# Fitting a minibinder to a cyanobacterial acetyltransferase

Large aromatic side chains share this site with charged and polar groups, across helices, strands and loops. A binder had to cover greasy rings while offering hydrogen bonds to any polar atoms it cut off from water, all with little room for error in shape.

The target was an acetyltransferase from Cyanobacteriota, annotated as a ribosomal protein N-acetylase, and the binder was a 64-residue miniprotein. All structures and outcomes here came from a structural model, so they are plausible predictions that no experiment has checked.

Target sequence: MFHCEVSDVHELRLLDLRDDRELFALTDANRGNLRQWLPWLDSIERVDDTRRFIATTQQQFAHEEGFVAAICYGSKSNLSEQRKIVGTIGLNWIDRANRIGYIGYWLAPSHRGRGIMSASCQSLIDYAFSGLNLNRLVIACACENHRSRAIPERLGFKCEGVARDAEWLYDRFVDHDVYTLLAREWKGQNIE

Starting binder: MSLKELIEELREALENGGDAFEIIDLLFEIMREIEENGGTDDLSEEEKEIIDRAKAILRTAYSQ

Backbone model:
């Protein structure tokens, strides 16, 4: 079970089937913004589509192929005793043979600019290197997606280059910048 | 479904604008079959390319 208490107002936990309505509502309310870079949102038309996605992520976790965590943010002192899902972060794919993890994330527009994603990524990186014993983490971003690119740049990933025409995005090819981090480069990792 | 049948399903989904989650599900099922059966010995270069295209999609499908 993956769970991380990042702060008094910030938690990461695996998506659960009970999250289907909340996650659907979040993505549906923000569809116009999120679909700019997330074409899979066009496949999410109903709560059952979100539930199927969550079930897929649970299977991936059980097979050590990847996982998706909810980014939960908010205070228990609000009218709700539960934090709200504001985005997701996880490992879209774990290449176990080569000890490589491929990081993916998104955050609702209302919660951007607060350091939430940077803190979430730091916790994920710690878990990937020490909990999963991975060696290399990859973030690939469309070159024009400056918001997404800011995360690996801020966290000290190295840009290894450009994957040209890496993605067919709706009606055009887009290039990806490929950012990488090695376990020995992460300041949370000690050789000792 | 056999590995080659799964790869043909993946090819059709990629070429015909299939459901993004169908593509992801097919890819992981294919990877499980390859792992369980010890590799890609019977796969053509075209079939391997189809898998590689789906892996590229999986690696890169995110934004803020």
């Amino acid at each position: 079970m993956f769970h991380c208490e990042v702060s008094d107002v910030h938690e990461l936990r695996l998506l659960d089937l009970r999250d289907d309505r909340e996650l659907f509502a979040l993505t549906d309310a923000n569809r116009g913004n999120l679909r700019q870079w997330l074409p899979w949102l066009d496949s999410i038309e109903r709560v059952d589509d979100t539930r199927r996605f969550i079930a897929t992520t649970q299977q991936q976790f059980a097979h050590e192929e990847g996982f998706v965590a909810a980014i939960c943010y908010g205070s228990k002192s609000n009218l709700s005793e539960q934090r709200k899902i504001v985005g997701t972060i996880g490992l879209n794919w774990i290449d176990r043979a080569n000890r490589i993890g491929y990081i993916g994330y998104w955050l609702a527009p209302s919660h951007r600019g607060r350091g939430i994603m940077s803190a979430s990524c730091q916790s994920l990186i710690d878990y990937a290197f020490s909990g999963l014993n991975l060696n290399r983490l990859v973030i690939a971003c469309a070159c024009e997606n400056h918001r997404s690119r800011a995360i690996p740049e801020r966290l000290g990933f190295k840009c290894e280059g450009v994957a040209r025409d890496a993605e067919w995005l709706y009606d055009r090819f887009v290039d990806h910048d490929v950012y990488t981090l090695l376990a020995r480069e992460w300041k949370g990792q000690n050789i000792e | 479904m056999s590995l080659k049948e799964l790869i043909e399903e993946l090819r059709e989904a990629l070429e015909n604008g299939g459901d993004a989650f169908e593509i992801i599900d097919l890819l992981f099922e294919i990877m499980r079959e390859i792992e369980e059966n010890g590799g890609t010995d019977d796969l053509s270069e075209e079939e391997k390319e189809i898998i590689d295209r789906a892996k590229a999609i999986l690696r890169t499908a995110y934004s803020q």

Each variant was built on the working design, the best up to that point, and compared with it. Substitutions always refer to the binder.

## D19S, T60L and S63Y

The calculation strongly disfavored D19S, T60L and S63Y together, and could not place the variant reliably. The binder's D19 had hydrogen-bonded to target S43 and formed a salt bridge with R52, while its T60 had rested against target A140 and H176. Losing the charge may have hurt, as may putting a large ring at binder position 63, but these effects could not be separated.

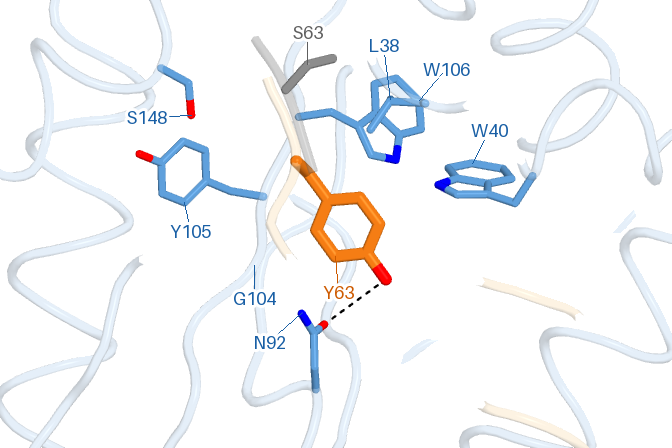
S63Y near target W40, N92, Y105 and W106, with the old side chain in gray, the new one in orange and target residues in blue. Here and below, any dashes link polar atoms that lie close in one sampled model; the text goes by what most predictions agree on, which may be fewer bonds.

## R59K and S63N

R59K with S63N was favored by the calculation and became the working design. The binder's K59 kept arginine's contact with target Y102, added W93, and hydrogen-bonded through its backbone to N92. The binder's S63 had only grazed the target, whereas N63 bonded to the backbone of target A140. A slightly longer polar side chain plausibly reached a partner that serine could not, though either substitution could have supplied the gain.

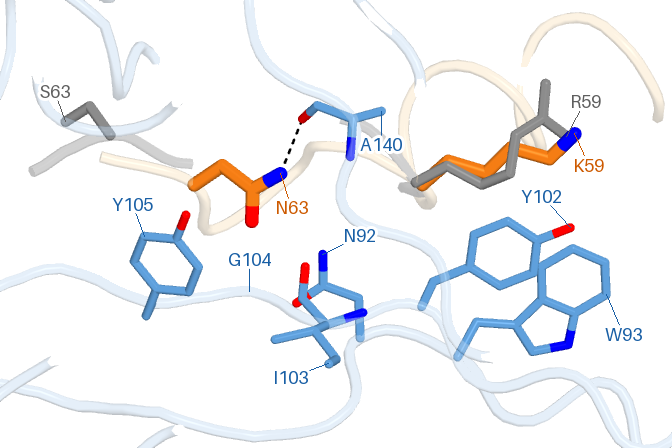
S63N and R59K among target N92, W93, Y102 and A140.

## F28Y and K59Y

Introducing F28Y and K59Y gave a variant that the calculation strongly disfavored. No dependable binding mode emerged. The binder's F28 had lain against target Q60, E65 and W93, where an added hydroxyl would need room and a partner. At binder position 59, a rigid ring may have been unable to follow lysine's path along target W93 and Y102.

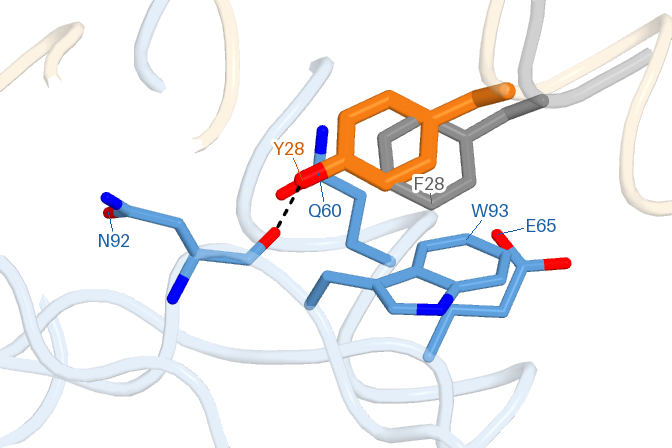
F28Y beside target Q60, E65, N92 and W93.

## D19T, A56I and A61V

D19T, A56I and A61V were strongly disfavored as a set, leaving the binder's position uncertain. Threonine removed the charge that had paired with target R52. The binder's A56 had just brushed target A166, and its A61 backbone had bonded to target W40. Branched replacements might have crowded these spots or strained the backbone, but no single cause could be identified.

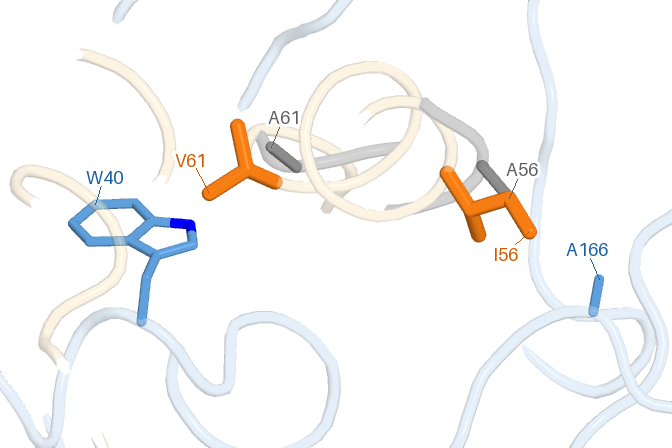
A61V and A56I with target W40 and A166.

## L58A and A61M

The calculation was indifferent to L58A with A61M, so the working design stayed as it was. At binder position 58, alanine still touched target W93, but the backbone hydrogen bond to N92 disappeared. The binder's M61 added side-chain contact with target W40, and its N63 gained a bond to target N92. Gains and losses may have cancelled.

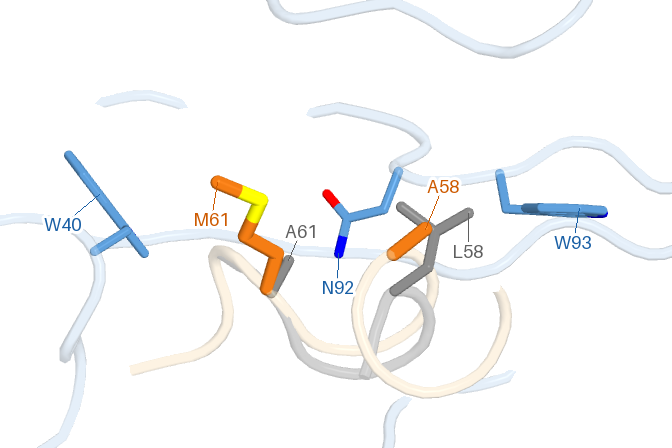
A61M and L58A against target W40, N92 and W93.

## A61F and Y62N

The pair A61F and Y62N was favored, and both were carried forward. The binder's Y62 had lain against target W40, F53 and N92. Now its F61 covered W40 and F53, while its N62 hydrogen-bonded to target W40 and settled against G104 and W106. The backbone pairing with target Y105 survived, although the binder's A20 lost a backbone bond to target S43.

In effect, the aromatic ring moved one position along the chain. This probably kept the greasy patch covered while freeing its neighbor for polar bonding.

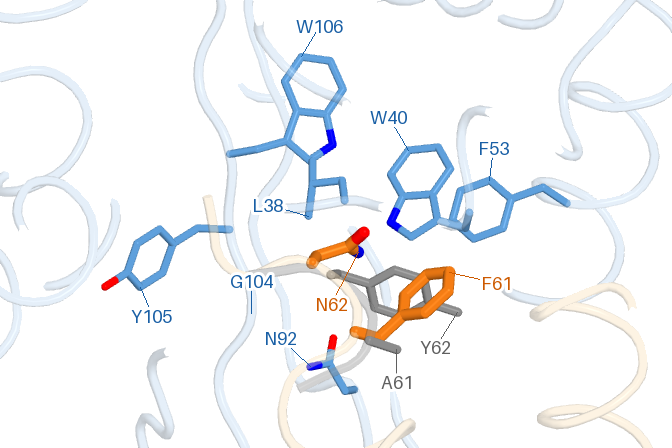
Y62N and A61F among target W40, F53, G104, Y105 and W106.

## K55N and F61Y

With K55N and F61Y, the calculation disfavored the variant. The binder's K55 had leaned on target W93, but the shorter asparagine made no lasting contact. Its Y61 kept the backbone bond to target W40, yet the ring left W40 and F53 for N92. The binder's L58 also lost its hold on target N92. New hydrogen bonds elsewhere, including binder D25 to target T56, apparently did not make up for the lost aromatic coverage.

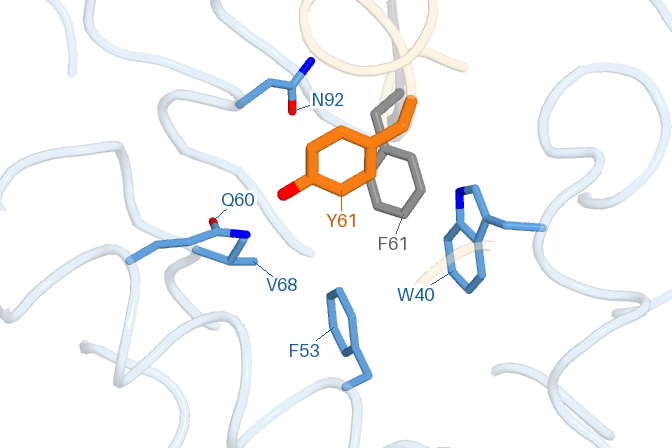
F61Y with target W40, F53, Q60 and N92.

## G17H and L58K

G17H combined with L58K was strongly disfavored by the calculation. The binder's H17 reached target W168 with both close contact and a hydrogen bond, where glycine had offered nothing steady. Its K58 stayed against target W93 and bonded to Q60 and the N92 backbone. A salt bridge between binder E35 and target R96 was lost, but the contacts did not explain so large a setback.

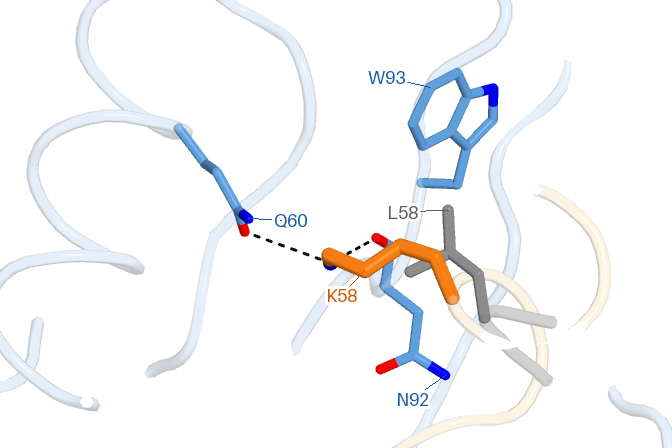
L58K beside target Q60, N92 and W93.

## L58K, F61I and Q64N

The calculation also weighed heavily against L58K, F61I and Q64N. The binder's K58 made the same bonds as in the previous variant. Its I61 touched target W40 but no longer F53, and its shorter N64 gave up target L34 and W106 while retaining W37, L38 and the backbone pairing with Y105. The binder's E35 salt bridge was lost again. Smaller side chains may have left this hydrophobic region underfilled.

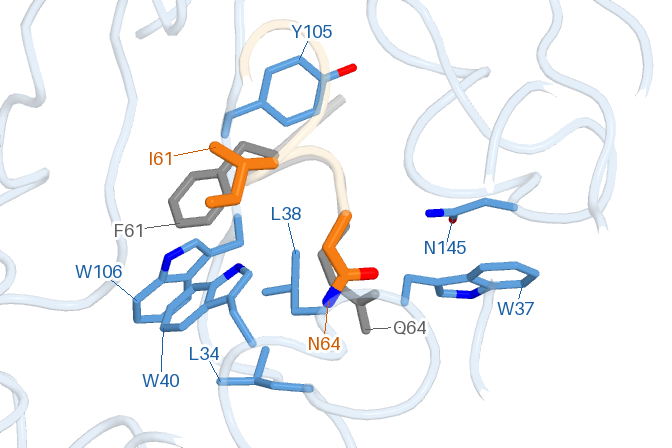
Q64N and F61I near target L34, W37, L38, W40 and W106.

## G17H, L58K and T60I

G17H, L58K and T60I together were favored by the calculation, and this variant became the working design. The binder's H17 rested on target W168, and its K58 again bonded to target Q60 and the N92 backbone. Threonine at binder position 60 had touched target A140 and H176, whereas isoleucine met E167 and H176. The second helix's contacts also shifted: binder L27 gained target W93 as binder F28 left it.

Only T60I distinguished this variant from the strongly disfavored G17H and L58K pair, so isoleucine made the difference in that background. Its larger nonpolar surface may have seated the binder better. The E35 salt bridge was absent here too, suggesting that it was dispensable.

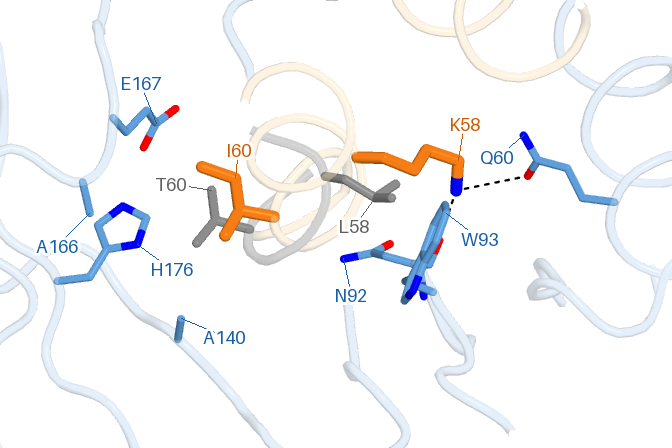
T60I and L58K with target Q60, N92, W93, E167 and H176.

## I24N and F28M

I24N with F28M was strongly disfavored, and the model settled on no trustworthy arrangement. The binder's I24 had only skimmed target T56 and Q60, while its F28 had pressed against target Q59 and Q60. Asparagine is a poor helix former and methionine lacks a ring's flat face, so either the fold or the interface could have suffered.

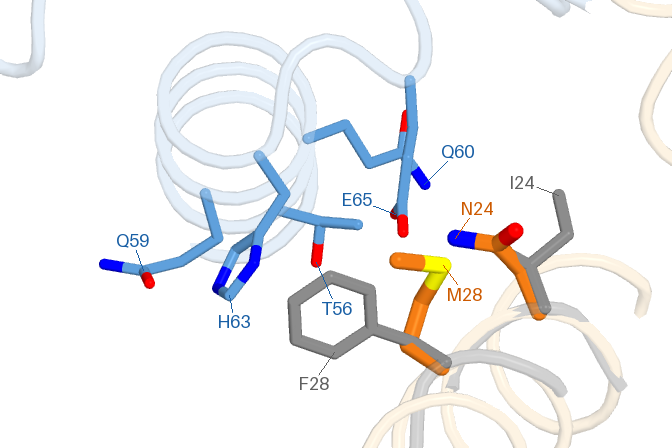
F28M and I24N near target T56, Q59 and Q60, with the variant laid onto the earlier design's pose.

## I24L and I50T

I24L and I50T were strongly disfavored by the calculation. Neither new residue touched the target steadily, and neither isoleucine had done much there. Even so, binder L27, F28 and M31 lost their contacts with target W93, Q60 and E65, respectively. The substitutions may have altered how the binder's own helices fitted together, displacing its binding face indirectly.

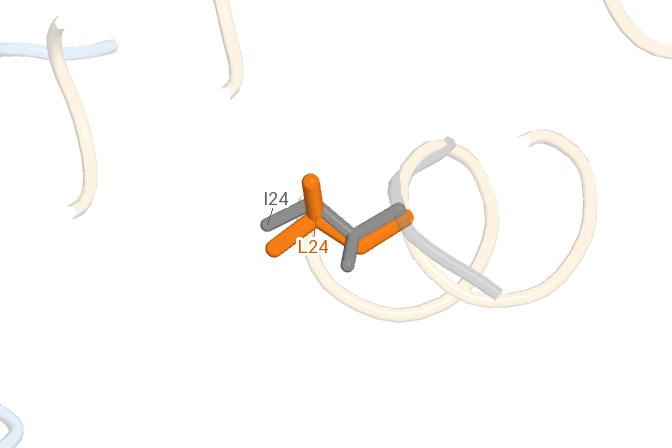
I24L, with the old binder laid onto the new pose and no target residue close enough to be drawn.

## L27R and K59R

The calculation strongly disfavored L27R with K59R and found no convincing placement. The binder's L27 and K59 had both touched target W93, so the variant brought bulky, charged guanidinium groups toward the same ring. Crowding was one possible cause. However, the starting binder had accommodated R59, so arginine there was not inherently incompatible with the site.

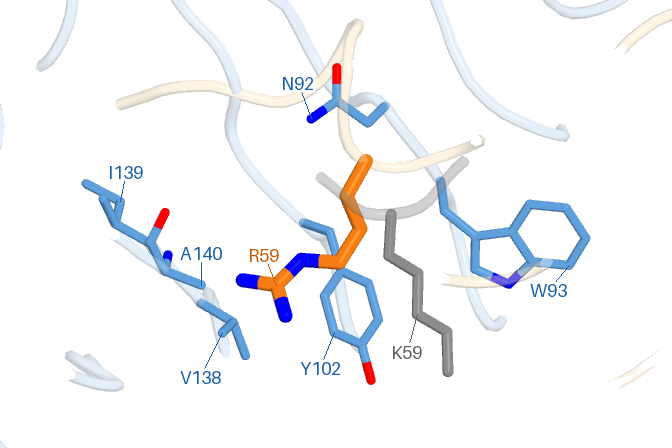
K59R near target N92, W93 and Y102, with the variant laid onto the earlier design's pose.

## K59R and N62Y

K59R and N62Y, both returns to starting residues, were strongly disfavored and yielded no reliable complex. In the working design, the binder's N62 hydrogen-bonded to target T88 and W106. Tyrosine was unlikely to reproduce those bonds, and binder F61 now occupied the patch it had once covered. Residues that suited the original interface apparently no longer suited the remodelled one.

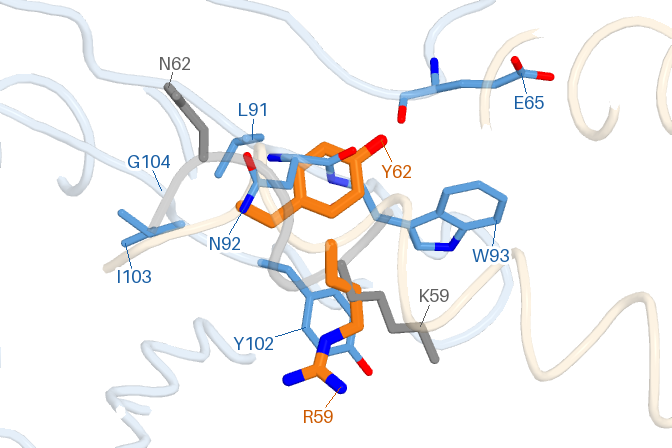
N62Y and K59R near target N92, W93, Y102 and G104, with the variant laid onto the earlier design's pose.

## I24L, D25E and F28L

Although chemically conservative, I24L, D25E and F28L were strongly disfavored by the calculation. The binder's location became uncertain. Its I24 and D25 had been at the fringe of target T56, and its F28 had provided firmer contact with target Q59 and Q60. Losing that ring or disturbing the helix could have been responsible.

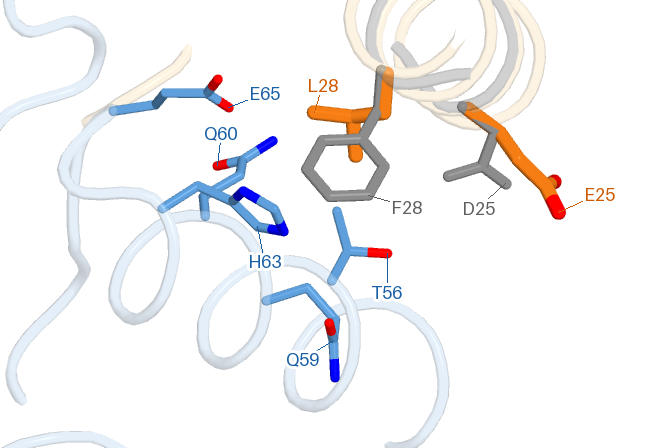
F28L and D25E near target T56, Q59 and Q60, with the variant laid onto the earlier design's pose.

## R32Q and K58G

The calculation came out strongly against R32Q with K58G, which it could not position with confidence. Glutamine lacked the charge by which binder R32 had paired with target E65. Glycine removed the side chain through which binder K58 had engaged target Q60, N92 and W93, and may also have loosened the third helix.

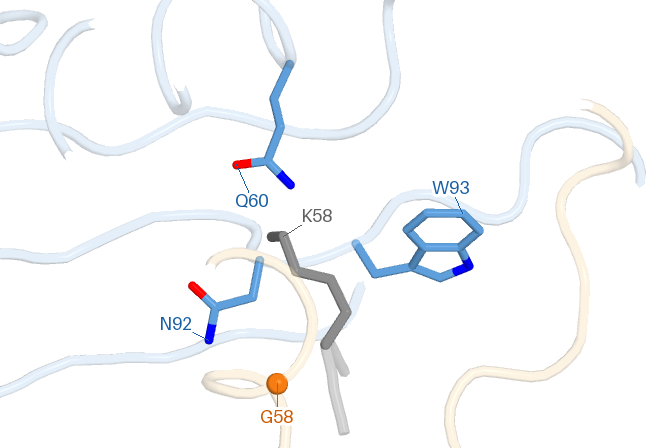
K58G beside target Q60, N92 and W93.

## A20P

A20P alone was favored by the calculation and was kept. The binder's A20 had made only glancing contact with target W40, whereas proline sat against it. Proline's ring often fits well on an aromatic face, and near the start of a helix it can stiffen the backbone at little cost. Both effects may have contributed.

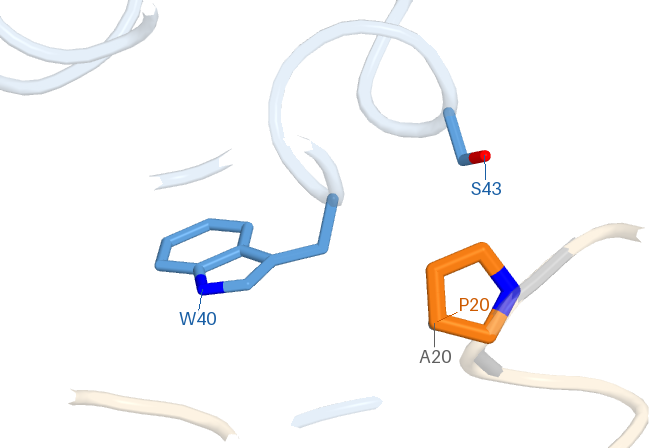
A20P next to target W40 and S43.

## What this target wants from a binder

That last variant was the best overall. It carried G17H, A20P, L58K, R59K, T60I, A61F, Y62N and S63N, had a confidently predicted interface, and was strongly favored over the start.

Final binder: MSLKELIEELREALENHGDPFEIIDLLFEIMREIEENGGTDDLSEEEKEIIDRAKAIKKIFNNQ

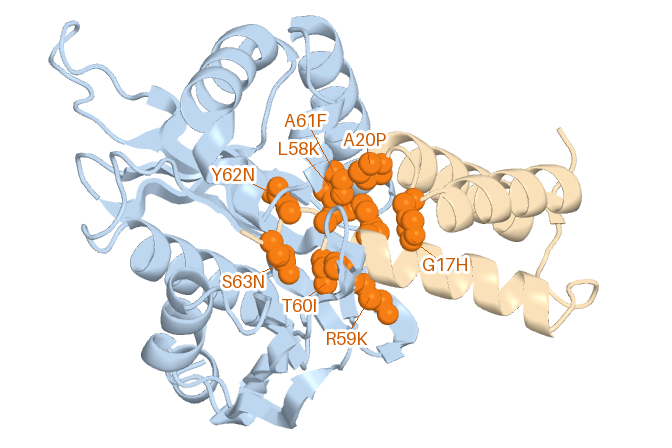
The final complex, with the target in pale blue, the binder in pale orange and side chains that differ from the start as orange spheres.

The predictions favored covering the target's aromatic residues. Binder P20, F21 and F61 gathered around target W40, with both phenylalanines also reaching F53. Target W93 was covered by binder L27, M31 and the long side chains of K55, K58 and K59, while target W168 met binder H17. The clearest individual preferences were proline at binder position 20 and, alongside H17 and K58, nonpolar isoleucine at position 60.

The predictions also favored a polar tail. The binder's compact N62 and N63 bonded to target T88, W106, N92 and the A140 backbone, and the backbones of binder N62 and Q64 paired with target Y105. Along the second helix, the favored design retained an aromatic F28 against target Q60 and a positive R32 opposite target E65, with binder D19 bonding to target S43 just before that helix.

The changes to avoid were inferred from combined substitutions, so they were less certain. The predictions went against variants that put tyrosine into the finished tail, replaced binder D19, I24 or F28, exchanged F61 for tyrosine or isoleucine, enlarged K59, or trimmed R32 and K58 together. Even residues with little target contact deserved care, since they may have held the binding face in shape.